The target was an XRE family transcriptional regulator from Lactobacillaceae, or possibly one domain of it, and the binder was an antibody Fv.

Target sequence: MKMQDEIQELLNSDISAYAISKGSGVSQSVITRLRSRDRKVEKLTIETGQRLLDYWKQIKGSTLQK

Starting design: VH: QVQLQESGPGLVKPSETLSLTCTVSGYSITRGGAWGWIRQPPGKGLEWIGSIYKSGSANYNPSLKTRVTISVDTSKNQFSLKLSSVTAADTAVYYCARERQAVGSSTGRLSYSIAIWGQGTMVTVSS VL: QSALTQPPSASGSPGQSVTISCTGTSSDIGGSSYVSWYQQHPGKAPKLMIYEDSKRPSGVPDRFSGSKSGNTASLTVSGLQAEDEADYYCSSLHSDLLYVFGGGTKLTVL

In silico complex, binder last:
Amino acid sequence: MKMQDEIQELLNSDISAYAISKGSGVSQSVITRLRSRDRKVEKLTIETGQRLLDYWKQIKGSTLQK
Amino acid sequence: QVQLQESGPGLVKPSETLSLTCTVSGYSITRGGAWGWIRQPPGKGLEWIGSIYKSGSANYNPSLKTRVTISVDTSKNQFSLKLSSVTAADTAVYYCARERQAVGSSTGRLSYSIAIWGQGTMVTVSS
Amino acid sequence: QSALTQPPSASGSPGQSVTISCTGTSSDIGGSSYVSWYQQHPGKAPKLMIYEDSKRPSGVPDRFSGSKSGNTASLTVSGLQAEDEADYYCSSLHSDLLYVFGGGTKLTVL
């Protein structure tokens, strides 16, 4: 699964932009614009994309086994 | 207000593909969430089959993963289930559902629940 | 086999309280995964009664309560009524978005 697809899973969830921002360190306005499609996931910096992905994996429990 | 309705053949022959569609009304699939399928053999418990996001990204129960495909058509506000190579063991009531994915307040972990269910459709696998 | 263990049956008289257990493992309930509870009357779709261990959706009476300790979640139905006779399922998220149900408990009102 591509990094972009996993980030899109997070964006498609019911988690508030505030909660995503608090947990990922990515600004709330970036998350809001990604959800409204005013900004595209493929245009994120590697660092911003990685922060969103790490948050998503953390709350899913994907990293609990480690 | 949000309603889910399963549709598809109620009888499928062994070795063929079970195919169901869920029509969503009162809510746009593009607004988010996960869209799932659950089944229940007669007189038995619930079994989660899998779910899909509007992006087409899907997650499947490992016990069924090799035979199952879930797809979404956002333009029709529908999602679907295909289960290949069916046997009598696949006879069940099939439910479509909207799965709520939020962050729970106590642990910060993903909270996953099924608040909205279709009414279910019986699919019998018989020769 | 179900990943979450429930007693196959439970019973109580009208007005009493009944508790249904749901025991998991460190990979789900014991790993801080949230538990949901569903009520199912014969021939009908399940209805969400409890989510996030103890929260009730709008419209669910407060005589339904949920709790969790260690690997075990509990659903308590107080002030038992005839319409509470149904099957009850717990559920939890296993890692990597695997959603699992308990085997179900048939609640009989005597």

All structures here were modeled, and the effects on binding are estimates that no experiment has checked. H: and L: mark heavy- and light-chain residues, numbered sequentially along each chain. Residues without a prefix belong to the target.

In the starting design, CDR-H2 lay against the helix carrying E9 and N12, and H:G33 in CDR-H1 made a backbone hydrogen bond with N12. CDR-H3 reached the following loop, where H:R98 formed a salt bridge with D14, H:Q101 hydrogen-bonded to it and H:V103 leaned on I15. Further along CDR-H3, H:R109 and H:L110 covered the helical patch of W56, I59 and K60. CDR-L3 sat beside them, at K60 and S62.

## Step 1: H:110

The first change was L to Q at position H:110, where the leucine rested on W56, I59 and K60 and shared a backbone hydrogen bond with I59. Predicted binding was reduced, and the variant could not be placed reliably. A polar amide probably suited this largely nonpolar patch less well.

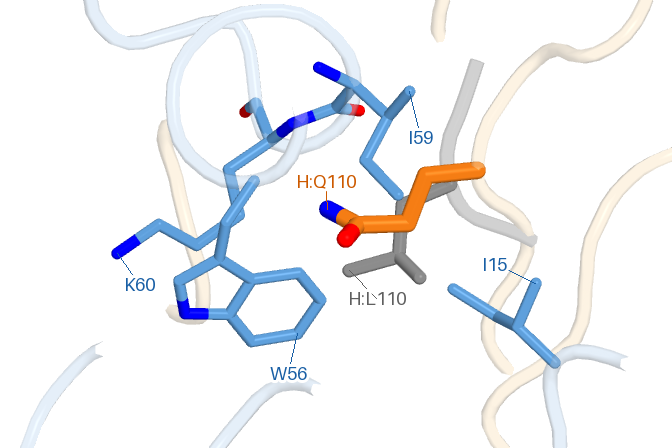
L to Q at H:110, overlaid on the earlier pose near W56, I59 and K60, with the old side chain gray, the new one orange and target residues blue. Dashes in these pictures mark polar contacts in a single prediction; the description keeps to bonds found in a majority of the models.

## Step 2: H:101

Q to Y at position H:101 replaced a CDR-H3 residue whose backbone hydrogen-bonded to D14. The change was predicted to be damaging, and no dependable pose emerged. Tyrosine has the same backbone atoms, so its ring may have disturbed how the loop presented them.

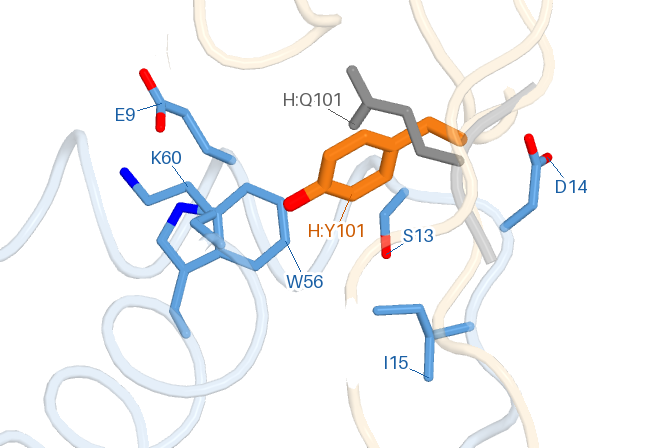
Q to Y at H:101, overlaid on the earlier pose near S13, D14 and I15.

## Step 3: L:97

In CDR-L3, L to M at position L:97 altered a side chain lying against K60. Predicted binding was improved, and the change was carried forward. Methionine touched the same lysine, so the contacts did not explain the gain.

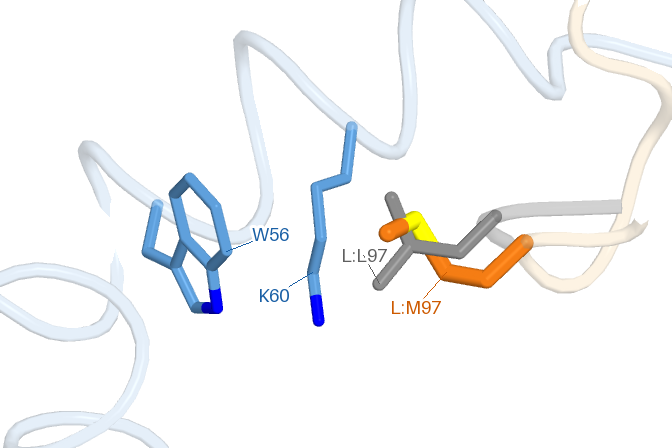
L to M at L:97, with W56 and K60.

## Step 4: H:53

Y to E at position H:53 removed the CDR-H2 ring that rested on E9 and N12. Predicted binding fell sharply, and the pose became uncertain. Losing the broad ring was a likely cause, perhaps worsened by putting a negative charge beside E9.

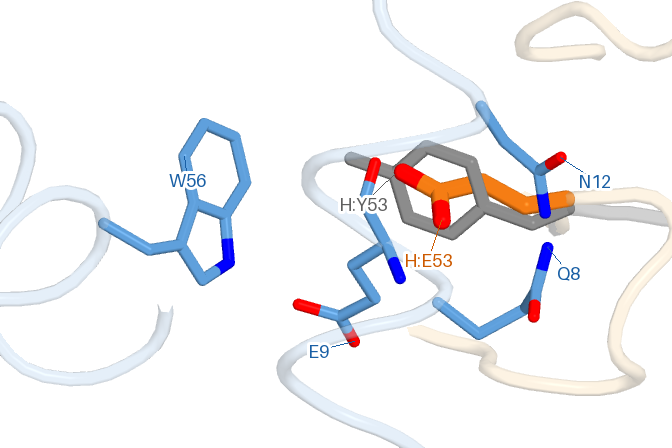
Y to E at H:53, overlaid on the earlier pose near E9 and N12.

## Step 5: H:55 and H:110

This step paired S to N at position H:55 with L to T at position H:110. The serine, in CDR-H2, touched Q8, while the leucine met W56 and K60. Together the changes were predicted to be severely damaging, and the binder had no settled placement. Threonine's smaller nonpolar surface would fit the lesson of step 1, but the asparagine could also have contributed.

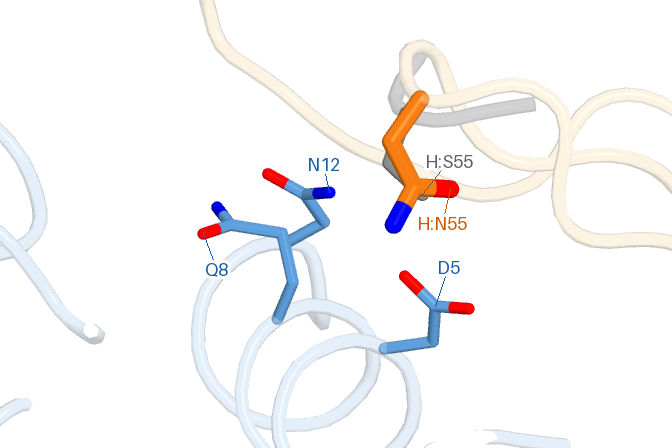
S to N at H:55, overlaid on the earlier pose near D5, Q8 and N12.

## Step 6: H:53

Y to I at position H:53 again replaced the tyrosine over E9 and N12. Predicted binding was greatly reduced, with no trustworthy pose. Isoleucine is uncharged, which suggested that the missing ring mattered apart from any repulsion.

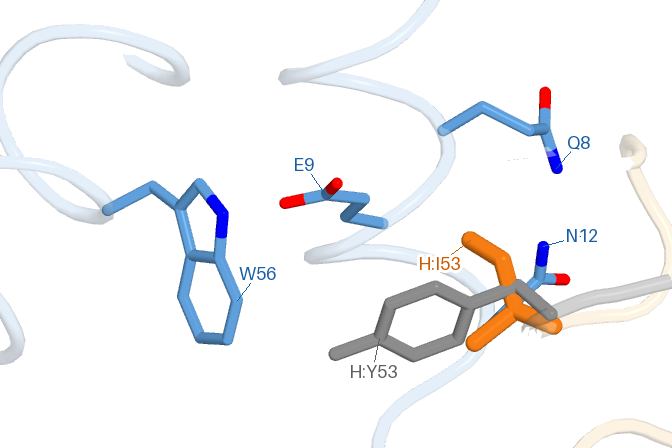
Y to I at H:53, overlaid on the earlier pose near E9 and N12.

## Step 7: H:101 and L:93

Q to E at position H:101 came with L to F at position L:93. The glutamine was bonded to D14, and the CDR-L3 leucine had no consistent target contact. The pair was predicted to be highly damaging and left the pose unresolved. Glutamate near D14 may have been repelled, or phenylalanine may have crowded nearby loops.

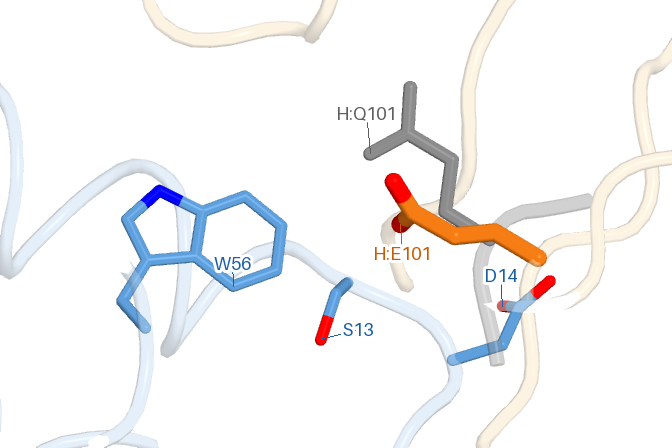
Q to E at H:101, with S13, D14 and W56.

## Step 8: H:108

G to L at position H:108 added a side chain where CDR-H3 only grazed I59. Predicted binding was greatly improved, and this became the best design so far. The leucine brushed Q58, I59 and S62, contacts too light to explain so large a gain. Replacing a flexible glycine may have steadied the loop near H:L110.

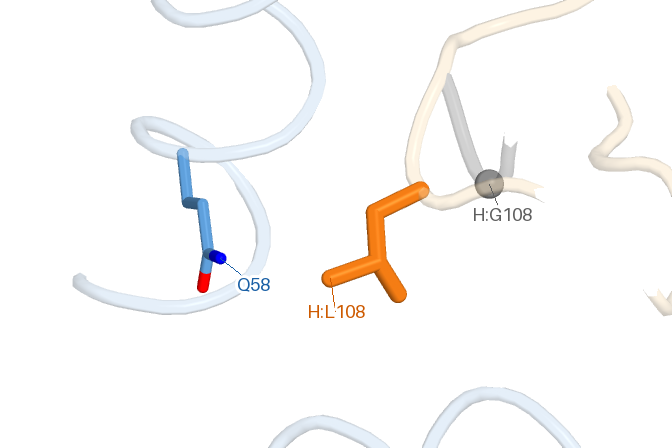
G to L at H:108, with Q58.

## Step 9: H:32

G to R at position H:32 enlarged a CDR-H1 residue that just reached N12. The change was predicted to be tolerated, with binding about unchanged, and was not kept. Arginine lay against N12 and R35, but repulsion from the positive R35 may have offset the added contact.

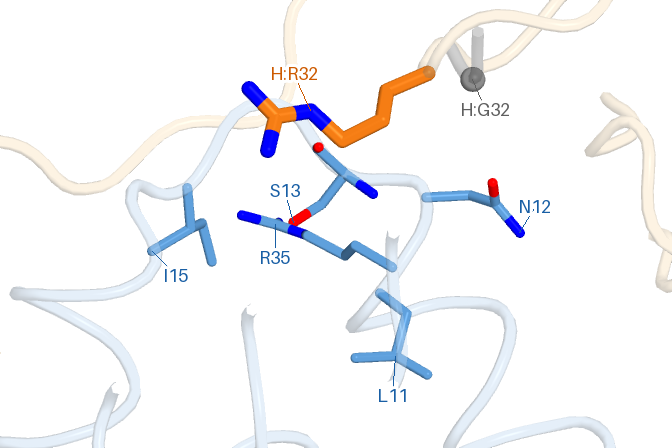
G to R at H:32, with N12, I15 and R35.

## Step 10: H:32 and L:97

G to R at position H:32 returned alongside M to L at position L:97. The glycine skimmed N12, and the methionine rested on K60. The combination was predicted to be advantageous, and both changes were carried forward.

H:R32 met N12 and R35 as in step 9, still close to a like charge, and now also hydrogen-bonded to the backbone of I15. L:L97 reached W56 as well as K60, and L:D96 gained a backbone hydrogen bond with K60. Arginine alone had been neutral and methionine had earlier been favored, so the preference at L:97 apparently depended on the rest of the design.

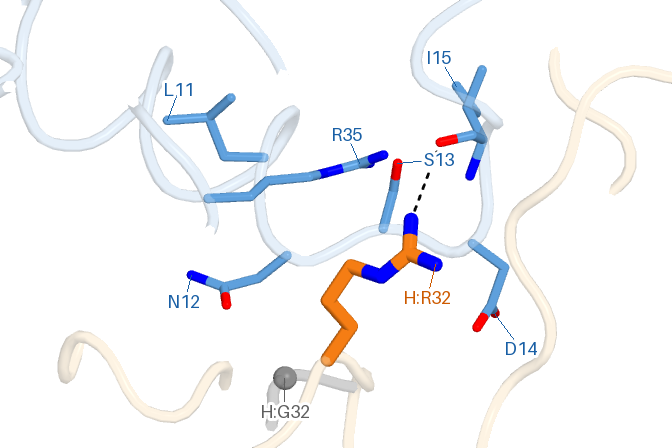
G to R at H:32, with N12, S13, I15 and R35.

## Step 11: H:53

Y to L at position H:53 put another aliphatic residue in place of the ring on E9 and N12. Predicted binding dropped steeply. Leucine touched both residues, but the binder shifted. H:R100 came against D14, while H:R32 lost its bond to I15, H:S55 left Q8 and H:S57 no longer rested on E9. The flat ring probably helped seat the heavy chain on this helix.

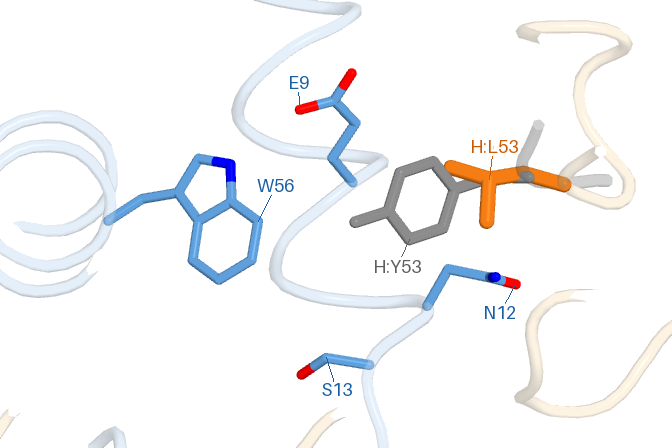
Y to L at H:53, with E9, N12 and W56.

## Step 12: L:31 and L:96

G to H at position L:31 was combined with D to Y at position L:96. The CDR-L1 glycine lightly touched L64, whereas the aspartate hydrogen-bonded to S62 and, backbone to backbone, to K60. Predicted binding was much reduced. Histidine settled against L64, but tyrosine only grazed K60 and G61. L:L97 lost W56, and CDR-H2 lost contacts with Q8 and E9. The missing aspartate bonds were a plausible cause, though neither change was tested alone.

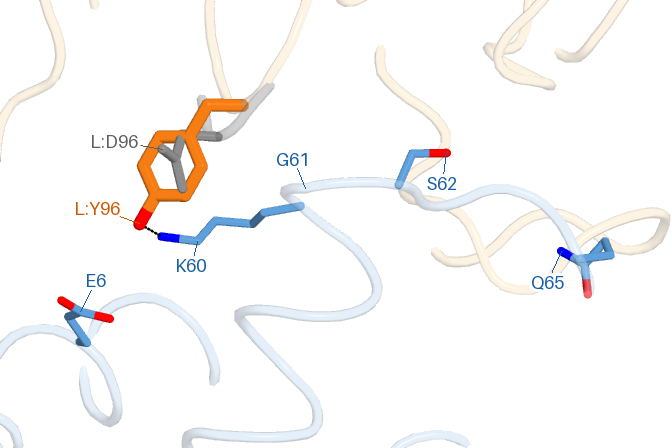
D to Y at L:96, with K60, G61 and S62.

## Step 13: H:55 and H:110

S to A at position H:55 accompanied L to V at position H:110. The serine touched Q8, and the leucine now covered I15, W56 and I59, with its backbone bonded to I59. The result was predicted to be very damaging, and no pose was convincing. Valine may have been too short to span the patch, although the lost serine hydroxyl could have mattered too.

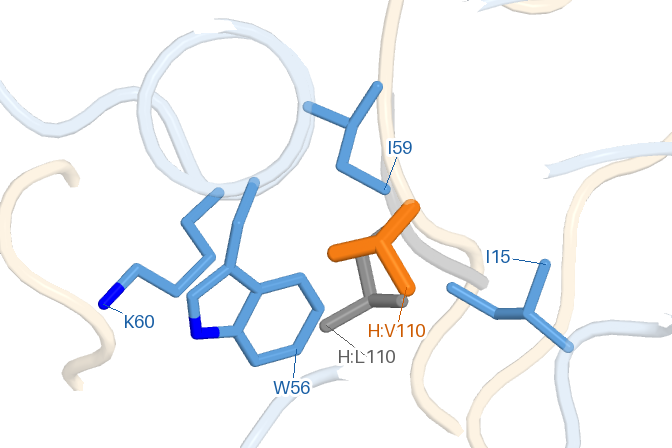
L to V at H:110, with I15, W56, I59 and K60.

## Step 14: L:96

D to W at position L:96 replaced the aspartate bonded to K60 and S62. Predicted binding was strongly reduced. Tryptophan lay on K60 and L64 without either hydrogen bond. CDR-H2 again lost contacts with Q8 and E9, and H:L110 left I15. As in step 12, aromatic bulk seemed a poor substitute for a small polar anchor.

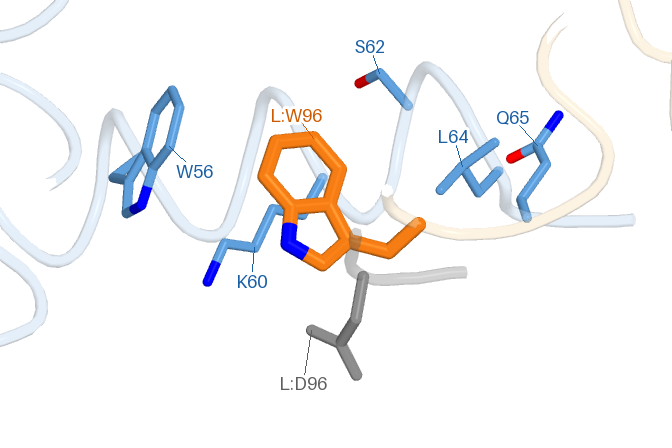
D to W at L:96, with K60, S62 and L64.

## Step 15: H:100

R to V at position H:100 changed a CDR-H3 residue in only faint contact with D14. It was predicted to be heavily damaging. The binder adopted a different pose, with valine against L64. Arginine may have supported the loop's shape or supplied positive charge near D14, but its slight contact did not explain the loss.

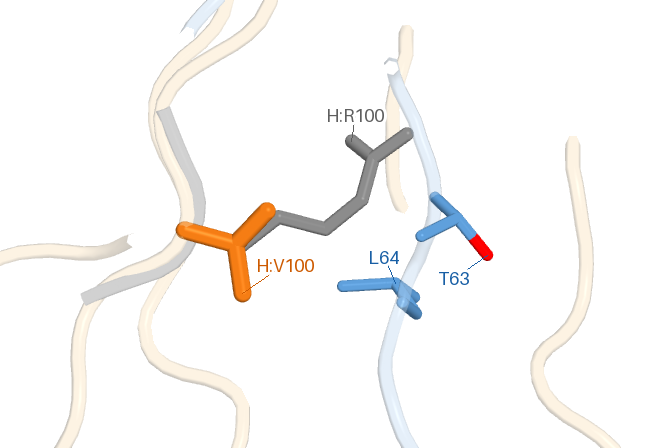
R to V at H:100, with the old binder overlaid on the new pose near T63 and L64.

## Step 16: H:101 and L:97

Q to N at position H:101 was made with L to I at position L:97. The glutamine was bonded to D14, and the leucine lay on W56 and K60. Predicted binding declined markedly. Asparagine kept the D14 bonds and, like H:R32, gained contact with S13. Isoleucine lost W56, and L:D96 lost its backbone bond to K60 and its close fit against S62. This pointed toward the light-chain change without isolating it.

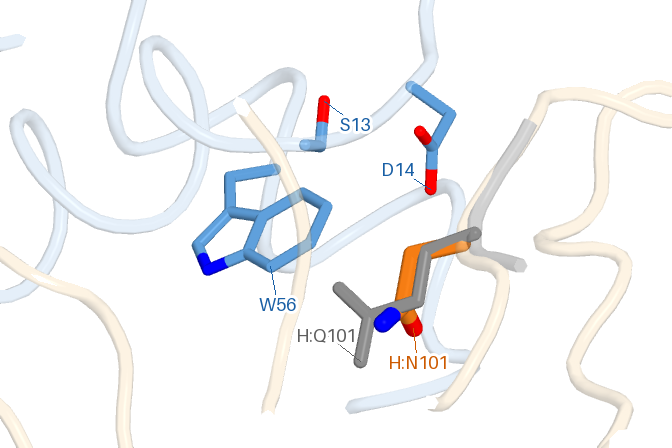
Q to N at H:101, with S13, D14 and W56.

## What the predictions favored

The best design overall came from step 10. It differed from the start by G to R at position H:32 and G to L at position H:108, with L:97 back to leucine. Its modeled interface was confident, and its predicted binding was greatly improved over the start.

Final design: VH: QVQLQESGPGLVKPSETLSLTCTVSGYSITRRGAWGWIRQPPGKGLEWIGSIYKSGSANYNPSLKTRVTISVDTSKNQFSLKLSSVTAADTAVYYCARERQAVGSSTLRLSYSIAIWGQGTMVTVSS VL: QSALTQPPSASGSPGQSVTISCTGTSSDIGGSSYVSWYQQHPGKAPKLMIYEDSKRPSGVPDRFSGSKSGNTASLTVSGLQAEDEADYYCSSLHSDLLYVFGGGTKLTVL

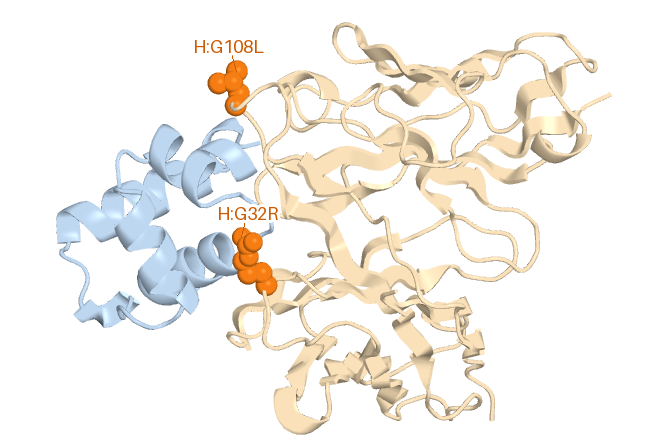
The final complex, with the target pale blue, the binder pale orange and side chains that differ from the start as orange spheres.

On the helix carrying E9 and N12, the predictions favored the aromatic H:Y53, supported by hydrogen bonds from H:G33, H:S57 and H:N59. At D14, they favored H:Q101, with the positive H:R98 and H:R100 nearby. The patch of I15, W56 and I59 suited a full-length nonpolar side chain, H:L110, and leucine at H:108 gave the largest predicted gain. K60 and S62 suited the small, hydrogen-bonding L:D96 beside a nonpolar L:97. H:R32 could reach the backbone of I15, but was part of a gain only with L:L97.

The predictions argued against acidic or aliphatic residues at H:53, aromatic bulk at H:101 or L:96, valine at H:100 and glutamine at H:110. Shorter side chains at H:110 and acid at H:101 also looked unfavorable, though they appeared only in paired changes.